# Antibody substitutions at a helix and loop of a YbaB/EbfC protein

A protein surface that mixes charged, polar and hydrophobic groups poses a chemical problem. Covering the hydrophobic groups can favor binding, but any polar group stripped of water along the way needs a new partner. An antibody Fv faces this problem on a helical stretch and neighboring loop residues of a YbaB/EbfC DNA-binding family protein from Amycolatopsis.

Target sequence: MSYQDELYHLAREIDATVAAVEQAATGAARNRVTWMLPGELGSVTVTGAGELVDVSVDVAAMKDYSTASLSRQLLLGIQRAEETAARRFETAIAAVRDEERLV

Starting Fv: VH: QVQLLESGGGLVQPGRSLRLSCAASGFTISSYDMHWVRQPPGKGLEWVSGSEASTGDTVYADSVKGRFTISRDSAKNSLHLQMNSLRVEDTALYYCAKVRDYDDDPASLTEAFGIWGQGTMVTVSS VL: AIRMTQSPSSLSASVGDRVTITCRASQSIGDFLNWYQQKPGKAPNLLIYAASILHSGVPSRFSGSGSGTDFTLTISSLQPEDFATYYCQQLFKKPLTFGGGTKVEIK

A model of the two together, with the target as the first chain:
Amino acid sequence: MSYQDELYHLAREIDATVAAVEQAATGAARNRVTWMLPGELGSVTVTGAGELVDVSVDVAAMKDYSTASLSRQLLLGIQRAEETAARRFETAIAAVRDEERLV
Amino acid sequence: QVQLLESGGGLVQPGRSLRLSCAASGFTISSYDMHWVRQPPGKGLEWVSGSEASTGDTVYADSVKGRFTISRDSAKNSLHLQMNSLRVEDTALYYCAKVRDYDDDPASLTEAFGIWGQGTMVTVSS
Amino acid sequence: AIRMTQSPSSLSASVGDRVTITCRASQSIGDFLNWYQQKPGKAPNLLIYAASILHSGVPSRFSGSGSGTDFTLTISSLQPEDFATYYCQQLFKKPLTFGGGTKVEIK
């Protein structure tokens, strides 16, 4: 195999890996992550890319909480949902990278 | 210097009323959540009532609902507790407490009582 | 209302001892727990908020841990000024509630 053939095959492998990573990233971004708030207060939903999509709060349950407690619970819920989305995204990308290395 | 000074305690008979005052200095009382906490002699702390600055909401312990009313006086920079139909079990040292400053950190969005007054003693006795 | 149970109700210890106080909630309260110290004849002082974060000016020998229902206040090396009563408090749901207190006495 010539040096030119080796460079050609390497470039194709790089292109295939980039395409596989891009497809996994697109798929992961479409999957939503919903984090349930404690005390049956509601839920927070983000995209697989970690962008906030929805905050659903049970209005009747809100009366049990101070504004500070509600605000802190919502901020923590958003952070948890974003962390979960980030972990799932990284896992999906890592799985693609491991497949490419084995092949 | 941030301080709270309670007043208005005293000796009263059951069924009577008292009005407690808490004078705030070094901060604007209307900007902060404020609470009353009581301590019977020789016993532990018991939360009594709270006033939320942002909403005007008030909340009470079950033992005082319908009898006690928390209120603010922005002009005097003071917090008040109107105590009606007093009972022997209301005998306690009454503290006024200020919730600590918040910031954007989720840990700082907690109702921690950072500043307390010295308390005013309420004795309900025949 | 969420019940807060502290144990022990009192303990005797010597200067330099490691002291551990526990607080248990009747339902999960996340990390929505504060610790206060009260010396005789004085108002309470905030020690720890959010279960584990030291309030400004609190010595590093104090630490808090736990989440959910079980919480611990630890004093790594007891000092003479630490003889006091300690209270936990939940702020997760109304009404706010305190533990019954733990009195730390000189041995």

Residues are numbered sequentially along each chain, and antibody positions are marked VH or VL. All structures and binding effects here are computed, and none has been measured. Each round is compared with the baseline, the best design up to that point.

## Round 1: VH Y102E/A107G/L109Y and VL G30D

Combining VH Y102E/A107G/L109Y with VL G30D gives a large predicted loss. In the baseline's CDR-H3, Y102 rests against target A68, A107 grazes target R72, and L109 covers target S71, R72 and L75. VL G30 in CDR-L1 has no consistent partner.

The variant cannot be placed reliably on the target, so its contacts are unknown. Putting a charge next to an alanine or crowding the leucine's site could be costly, but no single substitution can be blamed. The starting design remains the baseline.

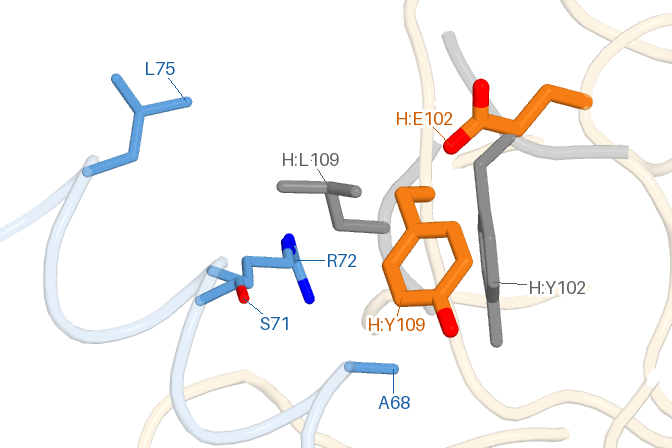
VH L109Y and Y102E are shown near target A68, S71, R72 and L75, with old side chains in gray, new ones in orange and target residues in blue. Dashes in these pictures mark polar contacts in a single prediction; the text follows the consensus of the predictions, so the two can differ.

## Round 2: VH Y102F/L109F and VL F32R/K93T

With VH Y102F/L109F and VL F32R/K93T, predicted affinity falls sharply. Besides the CDR-H3 contacts just described, this set alters VL F32, which lies against target S69, R72 and Q73, and VL K93 in CDR-L3, which leans on target Y65.

An arginine at VL 32 would bring positive charge close to target R72, a plausible liability. Without a trustworthy model of the complex, that remains a guess, and the set is dropped.

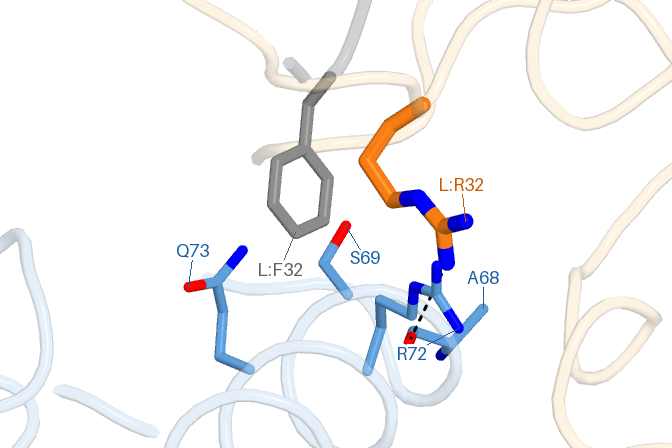
VL F32R is shown with target A68, S69, R72 and Q73.

## Round 3: VL F92W

VL F92W is predicted to be deleterious. The CDR-L3 phenylalanine sits against target P38, Y65 and Q73, while its backbone forms a hydrogen bond to target S69. Tryptophan keeps the side-chain contacts but loses that bond. The larger ring may fit only by displacing the backbone, so F92 stays.

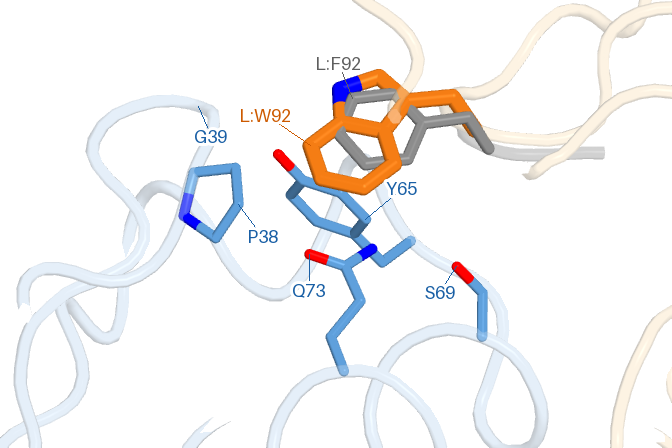
VL F92W is shown with target P38, G39, Y65, S69 and Q73.

## Round 4: VH P106I

Predicted affinity rises with VH P106I. The CDR-H3 proline touches target L75 and makes a backbone hydrogen bond to target R72. Isoleucine preserves both and also reaches target L76.

A branched hydrocarbon suits these neighboring leucines, and burying more of their surface probably accounts for the gain. This variant becomes the baseline.

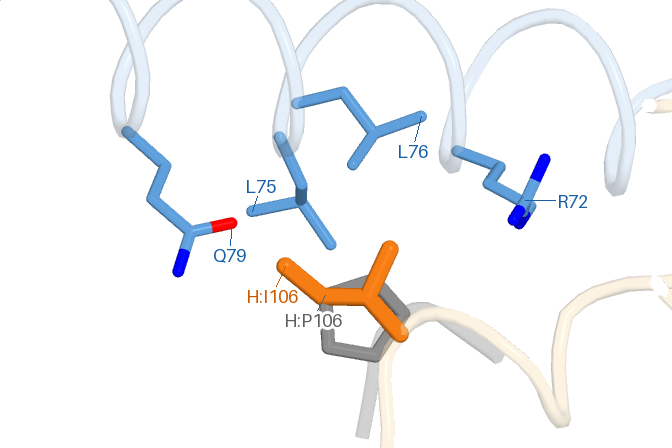
VH P106I is shown with target R72, L75, L76 and Q79.

## Round 5: VH T55H

VH T55H is predicted to be neutral. The CDR-H2 threonine only brushes target T67, and histidine finds no lasting partner. The position seems peripheral, with little to lose, and the baseline keeps T55.

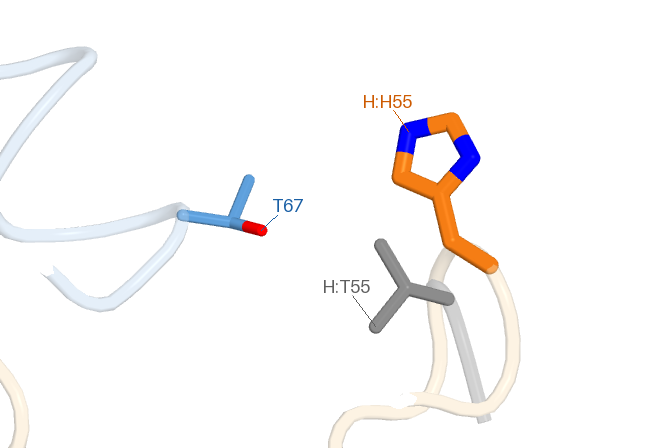
VH T55H is shown with target T67.

## Round 6: VL A50Q

For VL A50Q, the result is a steep decrease in predicted affinity. The CDR-L2 alanine sits at the fringe of target R72. Glutamine presses against that arginine, while VH T110, which touches it in the baseline, loses contact.

A new contact is not necessarily a favorable one. The longer side chain may crowd the arginine or bury an amide without a hydrogen-bonding partner. A50 is retained.

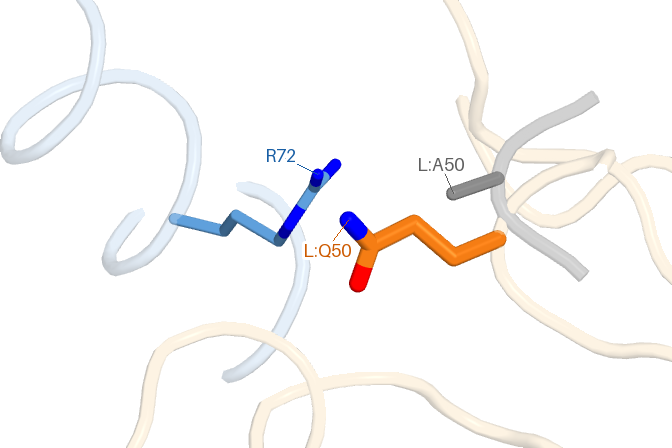
VL A50Q is shown with target R72.

## Round 7: VL L91I

VL L91I leaves predicted affinity essentially unchanged. Leucine and isoleucine both skim target S69 from CDR-L3, consistent with an exchange of similar side chains. VH T110 again loses contact with target R72, so that loss alone is unlikely to explain round 6. The baseline stands.

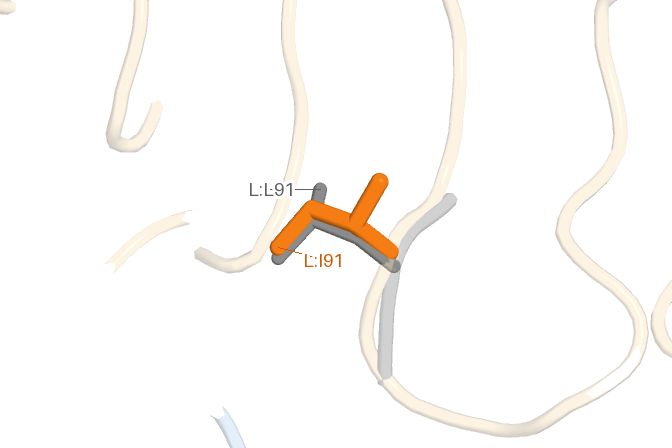
VL L91I is shown with no target residue close enough to be drawn.

## Round 8: VH S54N/T55S/T110S and VL L91Y

Together, VH S54N/T55S/T110S and VL L91Y produce a predicted loss. VH positions 54 and 55 remain marginal neighbors of target T67. VH S110 gives up threonine's contact with target R72 and just reaches target A68, while VH E52 in CDR-H2 loses its packing against target T67.

VL Y91 adds a backbone hydrogen bond to target S69 and a hydrogen bond to target R72. These may fail to repay the lost packing and the cost of shedding water, although the individual effects cannot be separated. None of the substitutions is kept.

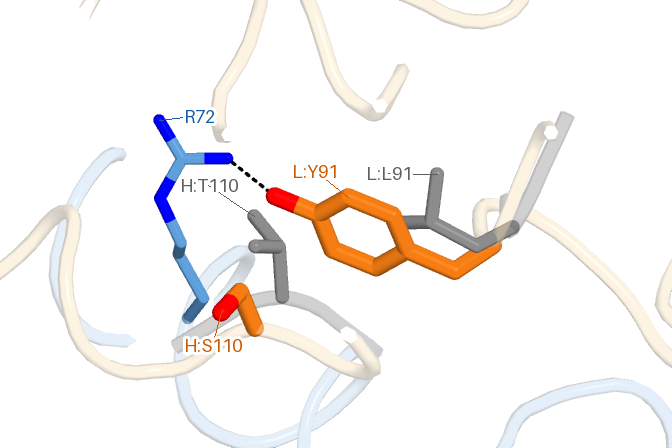
VL L91Y and VH T110S are shown with target R72.

## Round 9: VL F32L

Predicted affinity decreases with VL F32L. Phenylalanine spans target S69, R72 and Q73, whereas leucine touches only R72. A flat aromatic ring can cover a broad surface and interact favorably with arginine's charged group. Hydrophobicity alone appears insufficient here, and F32 stays.

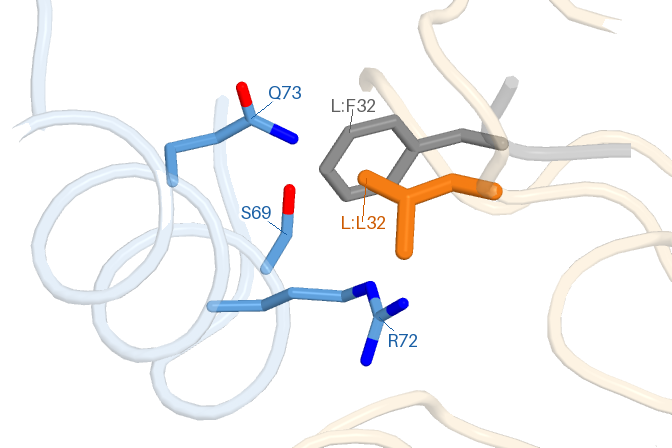
VL F32L is shown with target S69, R72 and Q73.

## Round 10: VH I106S

VH I106S is predicted to be strongly deleterious. Isoleucine covers target L75 and L76 and hydrogen-bonds to target R72 through its backbone. The serine variant yields no dependable binding geometry.

A small hydroxyl-bearing side chain would cover the leucines poorly. Together with round 4, this suggests a preference for nonpolar bulk, with isoleucine ahead of proline and serine well behind. The baseline keeps I106.

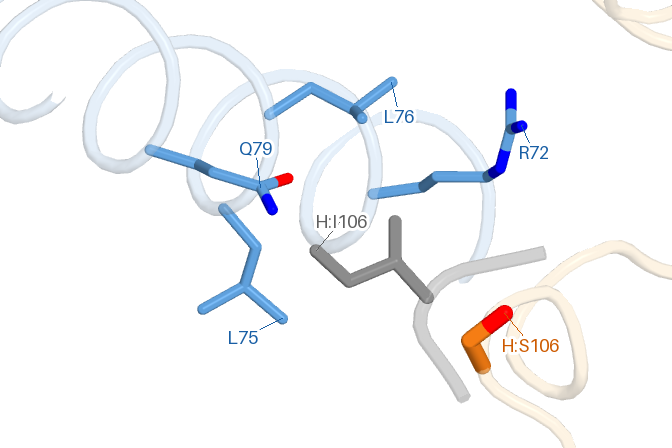
VH I106S, laid onto the earlier design's pose, is shown with target R72, L75, L76 and Q79.

## Round 11: VH L109Y and VL L91E/F92L/K93M

The combination of VH L109Y and VL L91E/F92L/K93M brings a large predicted loss. In this baseline, VH L109 contacts target R72, VL L91 grazes target S69, and VL F92 and K93 both meet target Y65.

The variant's position on the target is too uncertain to assign contacts. Removing the F92 ring could weaken packing around target P38, Y65 and Q73. L109Y also appears in round 1, but is never tested alone. The set is discarded.

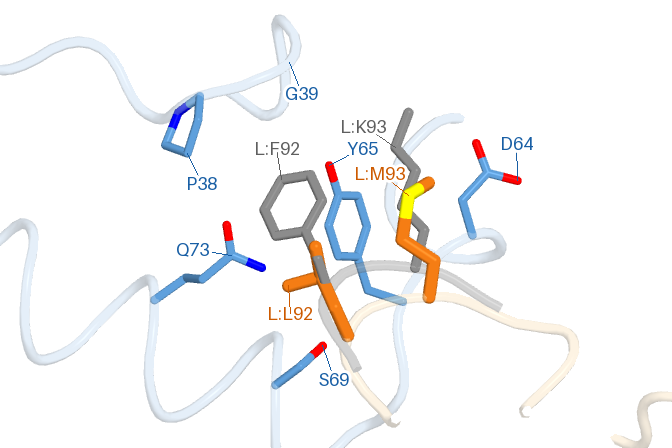
VL F92L and K93M are shown with target P38, G39, D64, Y65, S69 and Q73.

## Round 12: VH A107S

VH A107S has a neutral predicted effect. Both side chains make only glancing contact with target R72, and the added hydroxyl forms no hydrogen bond to the target. Either small residue seems acceptable, and the baseline retains alanine.

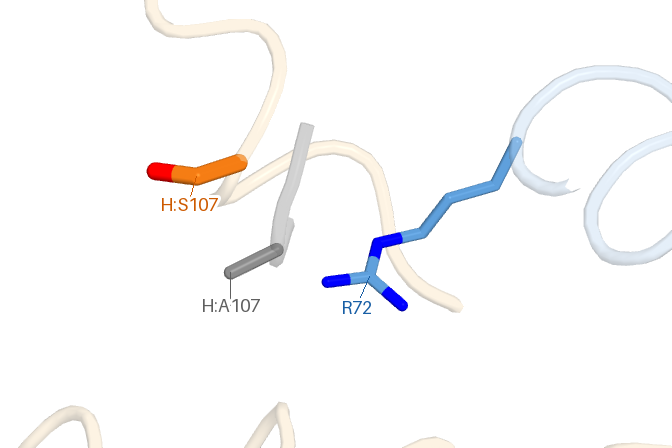
VH A107S is shown with target R72.

## Round 13: VH E52T

With VH E52T, predicted affinity falls substantially. Glutamate hydrogen-bonds to both the backbone and side chain of target T67 and also lies against it. Threonine hardly reaches that residue, and VH T110 loses contact with target R72.

The likely explanation is that threonine lacks both the length and the carboxylate needed for these bonds. E52 remains.

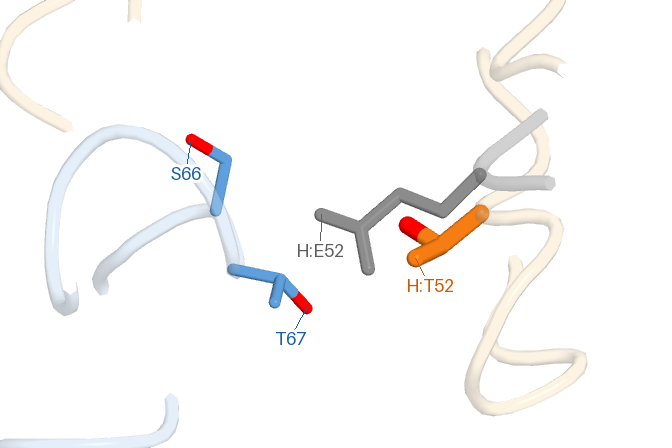
VH E52T is shown with target S66 and T67.

## Round 14: VL G30D

VL G30D is predicted to be beneficial. Glycine has no persistent contact, whereas aspartate forms a salt bridge with target R80. Pairing these opposite charges probably strengthens the edge of the interface, and the variant becomes the baseline.

The same substitution belongs to the set discarded in round 1, showing how a combination can conceal a favorable member.

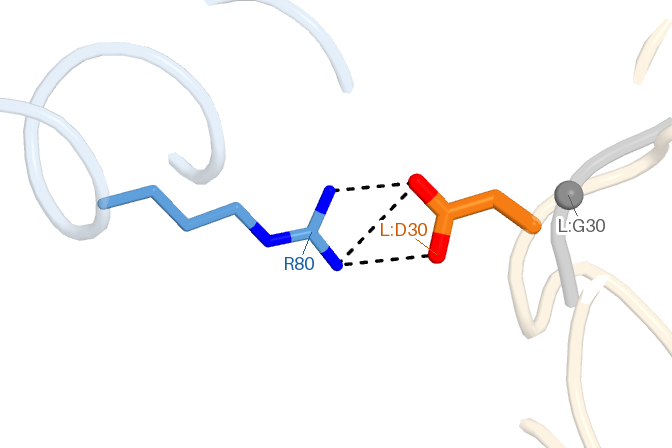
VL G30D is shown with target R80.

## Round 15: VL D31G/H55Q/L91D/K94W

VL D31G/H55Q/L91D/K94W delivers a predicted gain. In CDR-L3, W94 preserves lysine's contacts with target D64, Y65 and S66, including a bond between its backbone and that of D64. It adds a hydrogen bond to the backbone of target Y65. VL D91 lightly touches target R72 as well as S69, and VL position 55 stays out of steady contact.

In CDR-L1, G31 replaces aspartate's salt bridge to target R72 with a backbone hydrogen bond. VH I106 loses its backbone bond to R72, VH T110 loses contact with it, and VH E111 trades a hydrogen bond to target S66 for packing.

Tryptophan's broad ring may suit this surface, and D91 may offset the charge removed near R72. Neither effect is isolated, and the whole set enters the baseline.

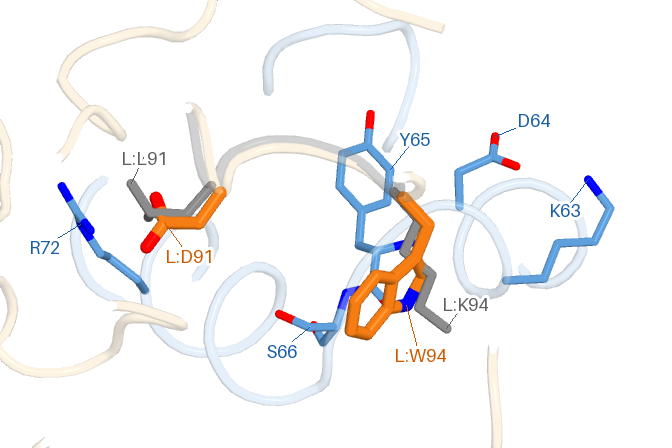
VL K94W and L91D are shown with target K63, D64, Y65, S66 and R72.

## Round 16: VH I106L and VL G31D/F92H/W94Q

VH I106L with VL G31D/F92H/W94Q causes a large decrease in predicted affinity. VH L106 keeps isoleucine's contacts with target R72, L75 and L76, and VL D31 restores the salt bridge to R72.

VL H92 keeps touching target Y65 and hydrogen-bonds to S66 and S69, but loses P38 and Q73. VL Q94 retains the backbone bond to target D64 and contact with S66, while losing Y65 and the packing against D64. VL D91 gains a backbone bond to target S66, but VH E52 and E111 no longer rest against that serine, and E52 loses its bond to the backbone of target T67.

The new polar contacts seem unable to compensate for the lost packing and weakened CDR-H2 attachment, though no substitution can be singled out. The baseline is unchanged.

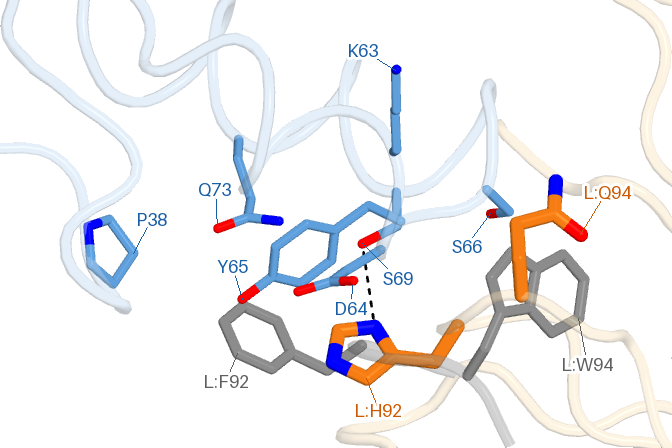
VL F92H and W94Q are shown with target P38, K63, D64, Y65, S66, S69 and Q73.

## Round 17: VH L109E/E111Q and VL G31Y/F32Y

The set VH L109E/E111Q and VL G31Y/F32Y is predicted to be highly deleterious. In the baseline, VH L109 meets target S71 and R72, and VH E111 meets target S66. VL G31 bonds to R72, while VL F32 covers target S69, R72, Q73 and L76.

No credible complex emerges to explain the result. Added bulk around R72 or a buried charge at VH 109 are possible causes, and the set is not adopted.

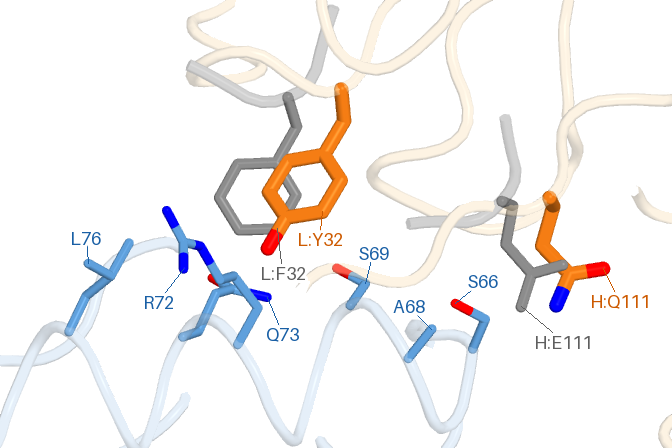
VL F32Y and VH E111Q are shown with target S66, A68, S69, R72, Q73 and L76.

## The resulting design

The best design comes from round 15 and carries VH P106I and VL G30D/D31G/H55Q/L91D/K94W. Its predicted affinity is far higher than that of the starting Fv, and its interface is modelled with moderate confidence.

Final Fv: VH: QVQLLESGGGLVQPGRSLRLSCAASGFTISSYDMHWVRQPPGKGLEWVSGSEASTGDTVYADSVKGRFTISRDSAKNSLHLQMNSLRVEDTALYYCAKVRDYDDDIASLTEAFGIWGQGTMVTVSS VL: AIRMTQSPSSLSASVGDRVTITCRASQSIDGFLNWYQQKPGKAPNLLIYAASILQSGVPSRFSGSGSGTDFTLTISSLQPEDFATYYCQQDFKWPLTFGGGTKVEIK

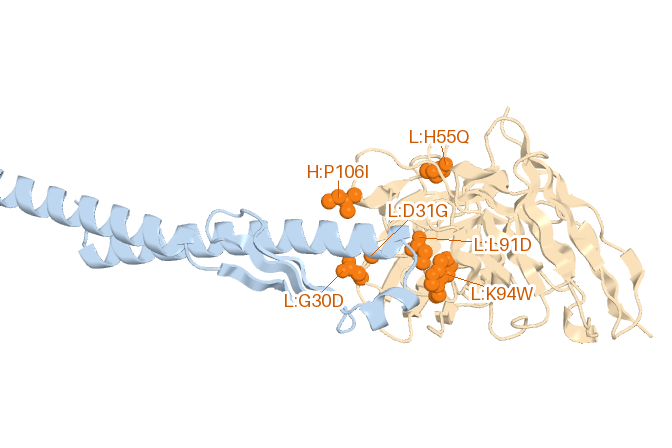
The final complex is shown with the target in pale blue, the binder in pale orange and side chains that differ from the start as orange spheres.

## What this target wants from a binder

Along the helix, the predictions favor a branched hydrophobic residue at VH 106 against target L75 and L76, a phenylalanine at VL 32 across target R72 and its neighbors, and an aspartate at VL 30 opposite target R80. VH L109 also covers R72, although its replacements are tested only in combinations.

Around the loop, they favor glutamate at VH 52 for hydrogen bonding to target T67, and phenylalanine at VL 92, which fits against target P38, Y65 and Q73 while bonding to S69. VL W94 adds contact along target D64 to S66, but its support, like that for VL G31 and D91, comes from a combined change.

The predictions disfavor shortening VH E52, making VH 106 small and polar, replacing the VL F32 ring with leucine, and enlarging VL A50 or F92. The substitutions tried alone at lightly touching VH 55, VH 107 and VL 91 make little difference. Overall, the models favor well-fitted nonpolar and aromatic side chains, supported by polar groups that reach a specific partner without disturbing that fit.